Client: The target is density-regulated protein: FFSFIGGRGQIKQKKKTVPQKVTIAKIPRAKKKYVTRVCGLATFDIELKEAQRFFAQKFSCGASVTAEDEIIIQGDFTDDIIDVIQEKWPEVDDDSIDDLGEVKK

The starting antibody Fv, numbered sequentially along each chain, is: VH: EVQLVESGGGVVQPGRSLRLSCAASGFTISDNDVHWVRQAPGRGLEWVAVIEDDRGEKHYVDSVKGRFTISRDNSKNTLYLQMNSLRAEDTAVYFCASLPERHPGLFEYWGQGTLVTVSS VL: DIQMTQSPSSLSASVGDRVTITCRASQSIDSLLNWYQQKPGKAPNLLIFAASYLQSGVPSRFSGSGSGTEFTLTISSLQPEDFAAYYCLQLYSDTYTFGQGTRLEIK

Consultant: All structures and binding changes here are computed predictions, with no measurement to confirm them.

Client: The first step is heavy-chain L106->N/F107->I, in CDR-H3. L106 grazes target Q74, and F107 rests against target G62 and Q74. Would the pair be worth keeping?

Consultant: No, predicted binding declines, and the variant has no reliable placement on the target. Polar asparagine may suit this spot poorly, though either substitution could be responsible.

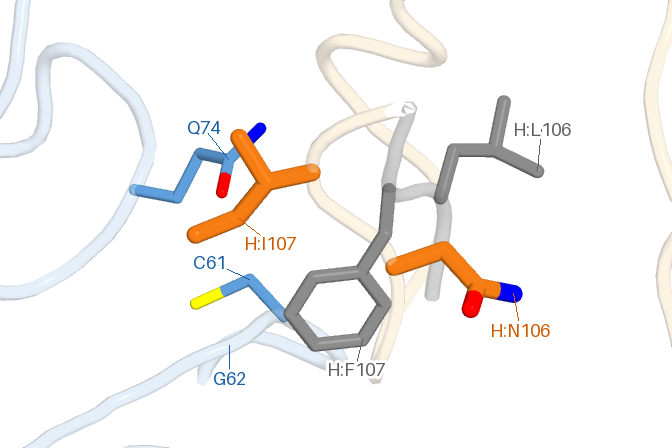
Heavy-chain L106->N/F107->I, with old side chains gray, new ones orange, and target C61, G62 and Q74 blue. Dashes in these pictures mark polar contacts in a single prediction; a bond that most other predictions lack is treated as absent in the text.

Client: Heavy-chain G105 has no stable contact, while light-chain framework residue F49 lies against target V35 and I72. After heavy-chain G105->W/light-chain F49->V, is the antibody predicted to bind more or less avidly?

Consultant: Far less avidly, the prediction suggests, with no dependable bound arrangement. Valine may fall short of that hydrophobic patch, and tryptophan may crowd CDR-H3. The starting design stays.

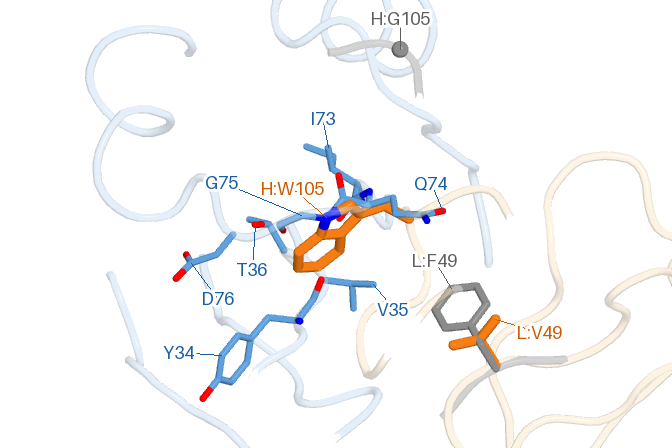
Heavy-chain G105->W/light-chain F49->V, with target residues including Y34, V35 and Q74.

Client: Heavy-chain L106->M/F107->I returns to the pair beside target Q74 and G62. Would this variant be expected to bind less well than the best design so far?

Consultant: No, better binding is predicted, and both substitutions carry forward. M106 settles against target V35 and Q74, while I107 makes no lasting contact. The first step also had I107, so methionine is favored over asparagine at 106, probably because its long, flexible, nonpolar side chain reaches V35.

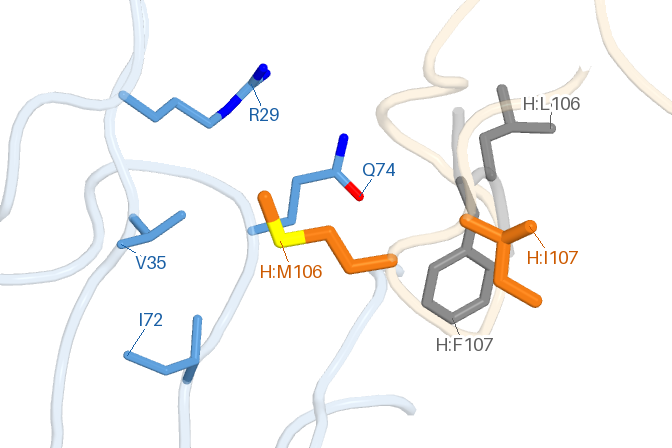
Heavy-chain L106->M/F107->I, with target R29, V35, I72 and Q74.

Client: Heavy-chain M106 now meets target V35 and Q74, and light-chain F49 meets V35 and I72. Would heavy-chain M106->E/light-chain F49->D be worth adopting?

Consultant: No, computed binding falls sharply, and no trustworthy complex emerges. Carboxylates on this largely hydrophobic patch would probably shed water with little in return.

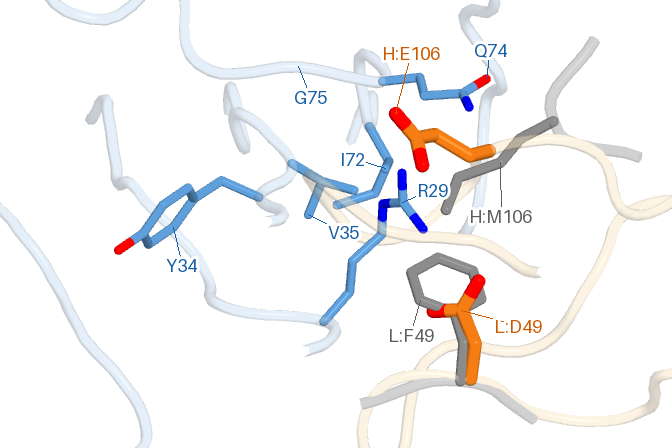
Heavy-chain M106->E/light-chain F49->D, with target residues including V35, I72 and Q74.

Client: In CDR-L3, light-chain L91 touches target A30 and shares a backbone hydrogen bond with target K31, which also forms a salt bridge with light-chain D94. Is modelled binding more or less avid after L91->I/D94->G?

Consultant: Much less avid in the prediction, with the new contacts uncertain. Glycine removes the charge paired with K31, and isoleucine's branching near the backbone may fit poorly beside A30. Their effects cannot be separated.

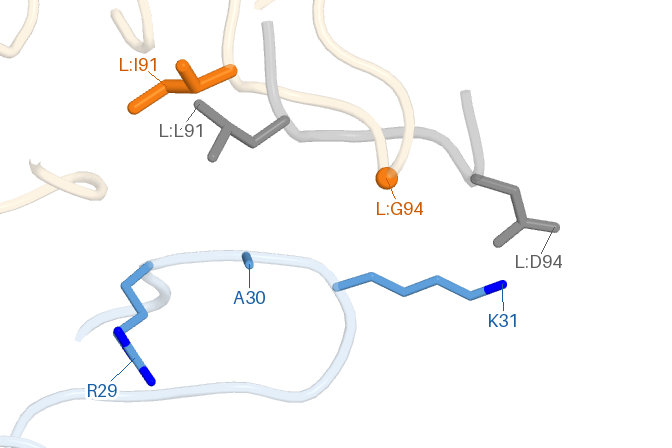
Light-chain L91->I/D94->G, with target R29, A30 and K31.

Client: Light-chain Y53, in CDR-L2, lies across target I27, R37, E70 and I72 and hydrogen-bonds to R37. Would light-chain Y53->H/L91->F, which also replaces the leucine beside target A30, be expected to bind less well?

Consultant: Yes, far weaker binding is predicted, without a clear docking position. Histidine may cover too little of tyrosine's surface, and phenylalanine may be too bulky beside A30.

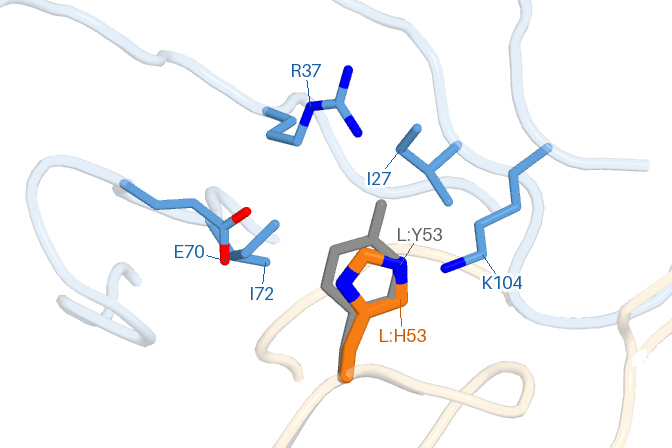
Light-chain Y53->H, with target I27, R37, E70, I72 and K104.

Client: Light-chain S52 has no regular partner, and L91 still meets target A30 and K31. Would light-chain S52->D/L91->K be worth keeping?

Consultant: No, predicted binding drops steeply, and the bound geometry is unresolved. Lysine would bring positive charge near target R29 and K31, while aspartate might be repelled by target E70.

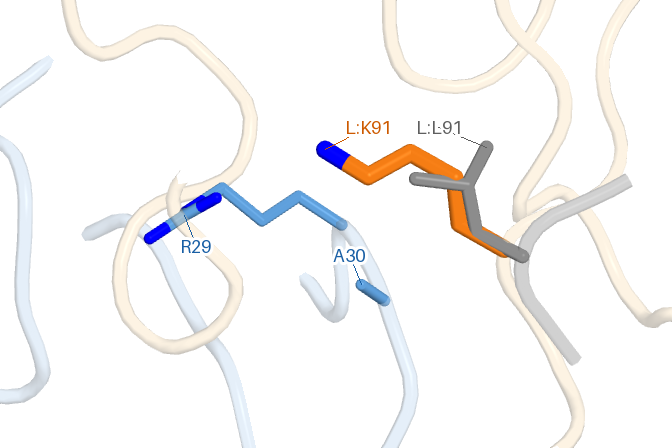
Light-chain L91->K, with target R29 and A30.

Client: In the best design so far, heavy-chain L99 brushes target R29 and Q74, and heavy-chain G105 skims target G62 and A63. Does L99->H/G105->P make computed binding more or less avid?

Consultant: Apparently neither; modelled binding looks about the same, so the pair is left behind. H99 hydrogen-bonds to R29, and P105 lightly touches target G62, A63 and S64. Heavy-chain E101, however, loses its salt bridge to target K33, which may cancel any gain.

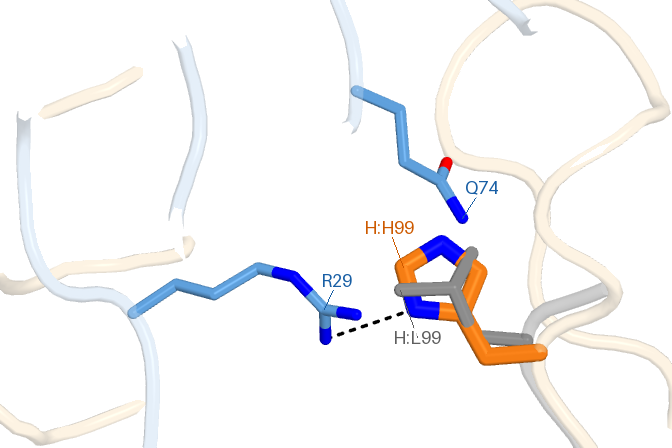
Heavy-chain L99->H, with target R29 and Q74.

Client: Heavy-chain H103 bonds backbone to backbone with target G62, and light-chain Y53 covers target I27, R37, E70 and I72. Is weaker binding expected from heavy-chain H103->D/light-chain Y53->D?

Consultant: Yes, much weaker binding is predicted, and the contacts cannot be assigned reliably. A backbone bond need not depend on histidine, so I suspect the lost aromatic ring and the new acid near E70, though D103 could contribute.

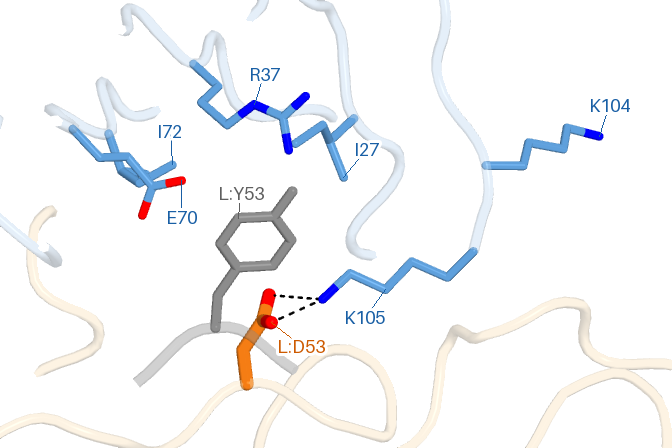
Light-chain Y53->D, with target residues including I27, R37, E70 and I72.

Client: Heavy-chain D33, in CDR-H1, forms a salt bridge with target K33. Would heavy-chain D33->Y/light-chain Y53->T, again replacing the tyrosine over target I27 and I72, be worth adopting?

Consultant: No, computed binding declines greatly, with no convincing fit. The likely costs are a lost charge pair and a threonine too short to span the tyrosine's patch.

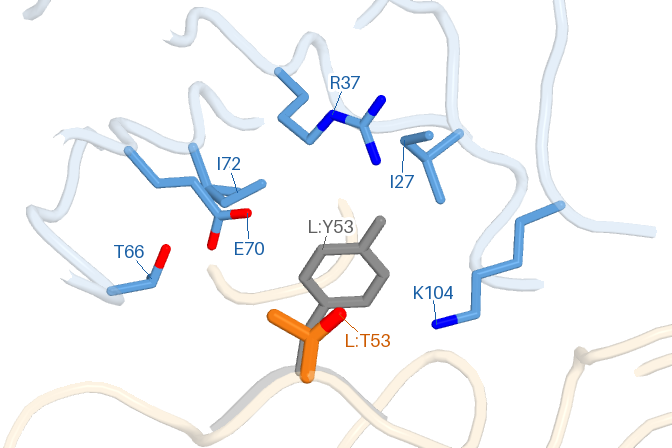
Light-chain Y53->T, with target residues including I27, R37, E70 and I72.

Client: Heavy-chain R102 hydrogen-bonds to the target backbone at F59, and light-chain S31 does so at K105. After heavy-chain R102->Y/light-chain S31->D, is predicted binding more or less avid?

Consultant: Far less avid, as modelled, and the antibody finds no settled position. Both bonds may be lost: tyrosine has a different reach from arginine, and aspartate's side chain cannot donate a hydrogen bond as serine's can.

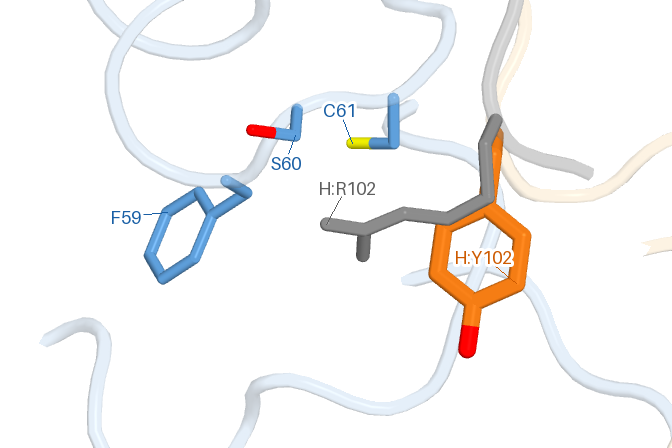
Heavy-chain R102->Y, with target F59, S60 and C61.

Client: Heavy-chain H103 has its backbone bond to target G62, and light-chain S52 remains unpartnered. Should heavy-chain H103->Q/light-chain S52->R be expected to bind less well?

Consultant: No, better binding is expected, and both join the best design so far. Q103 preserves the backbone bond, while R52 gains a salt bridge to target E70, despite sitting near the like-charged target R37. That bridge plausibly helps, but neither substitution appears alone.

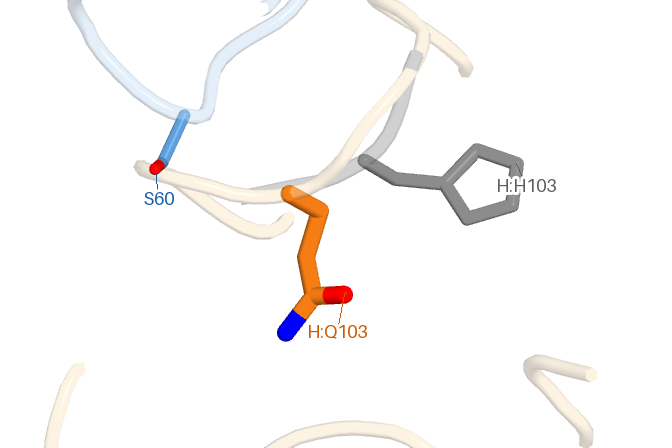
Heavy-chain H103->Q, with target S60.

Client: Heavy-chain G105 now grazes target C61, G62 and Q74, and heavy-chain I107 has no persistent contact. Would G105->N/I107->R be worth keeping?

Consultant: Yes, predicted binding improves, so both carry forward. N105 only brushes G62 and Q74, and R107 finds no consistent partner. Heavy-chain L99 also loses its packing against Q74, and light-chain L91 its backbone bond to target K31. The contacts do not explain this gain.

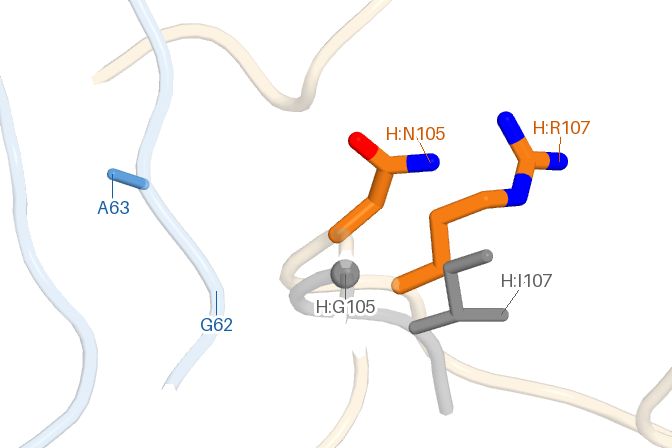
Heavy-chain G105->N/I107->R, with target G62 and A63.

Client: In CDR-L1, light-chain D30 just reaches target K104, and light-chain L32 nestles against target P28 and R29. Is modelled binding more or less avid after D30->R/L32->I?

Consultant: Much less avid, by prediction. The antibody shifts, and neither new residue holds a contact. Heavy-chain M106 leaves target V35, and light-chain S31 loses its hydrogen bond to the target backbone, by now at K104. Charge repulsion or the altered branching may unseat the loop.

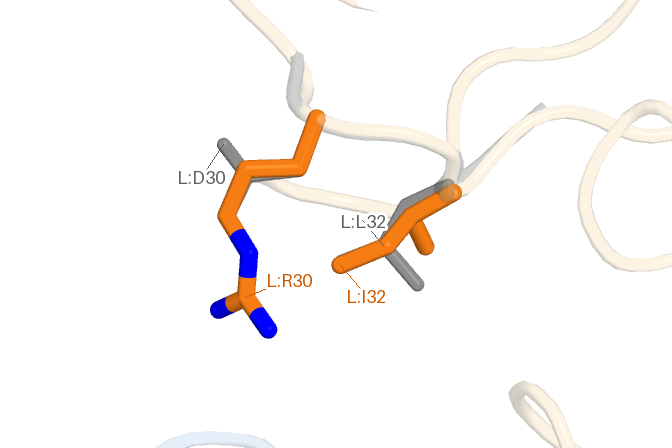
Light-chain D30->R/L32->I, with no target residue near enough to draw.

Client: Light-chain F49 rests on target V35 and I72, and light-chain D94 pairs with target K31. Would weaker binding be expected from F49->Y/D94->N?

Consultant: Yes, weaker binding is predicted. Y49 keeps V35 but loses I72, N94 makes a hydrogen bond to K31 in place of the salt bridge, and light-chain Y53 loses contact with target E70. Even an added hydroxyl or a neutralized charge may be costly here.

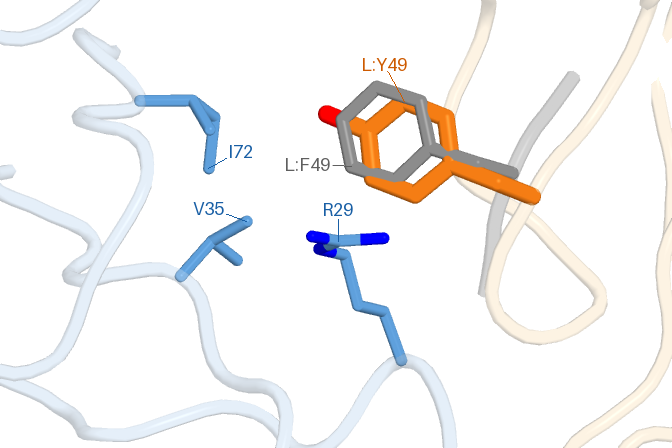
Light-chain F49->Y, with target R29, V35 and I72.

Client: Which design comes out best overall?

Consultant: The one with heavy-chain H103->Q/G105->N/L106->M/F107->R and light-chain S52->R, predicted to bind far better than the start: VH: EVQLVESGGGVVQPGRSLRLSCAASGFTISDNDVHWVRQAPGRGLEWVAVIEDDRGEKHYVDSVKGRFTISRDNSKNTLYLQMNSLRAEDTAVYFCASLPERQPNMREYWGQGTLVTVSS VL: DIQMTQSPSSLSASVGDRVTITCRASQSIDSLLNWYQQKPGKAPNLLIFAARYLQSGVPSRFSGSGSGTEFTLTISSLQPEDFAAYYCLQLYSDTYTFGQGTRLEIK

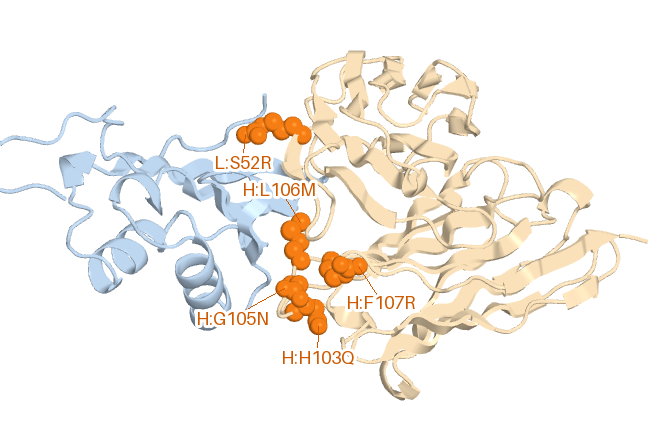
The final complex, with the target pale blue, the binder pale orange and side chains changed from the start as orange spheres.

Client: What does this target want from a binder?

Consultant: The predictions favor acids facing the target's basic stretch: heavy-chain D33 and D53 at K33, heavy-chain E101 at R29 and K33, and light-chain D94 at K31. Target E70 takes the opposite charge, from light-chain R52.

They also favor nonpolar and aromatic cover over target I27, V35 and I72, supplied by heavy-chain M106 and light-chain F49 and Y53, with light-chain leucines 32 and 91 along target P28 to A30. Hydrogen bonds join heavy-chain P100 and Q103 to target Q74 and G62, respectively, and light-chain S31 to target K104.

They disfavor acids or small polar residues on the hydrophobic patch, smaller replacements for those aromatics, lost salt bridges, and positive charge at light-chain 30 or 91. Because the substitutions come in pairs, most of these individual preferences remain inferences.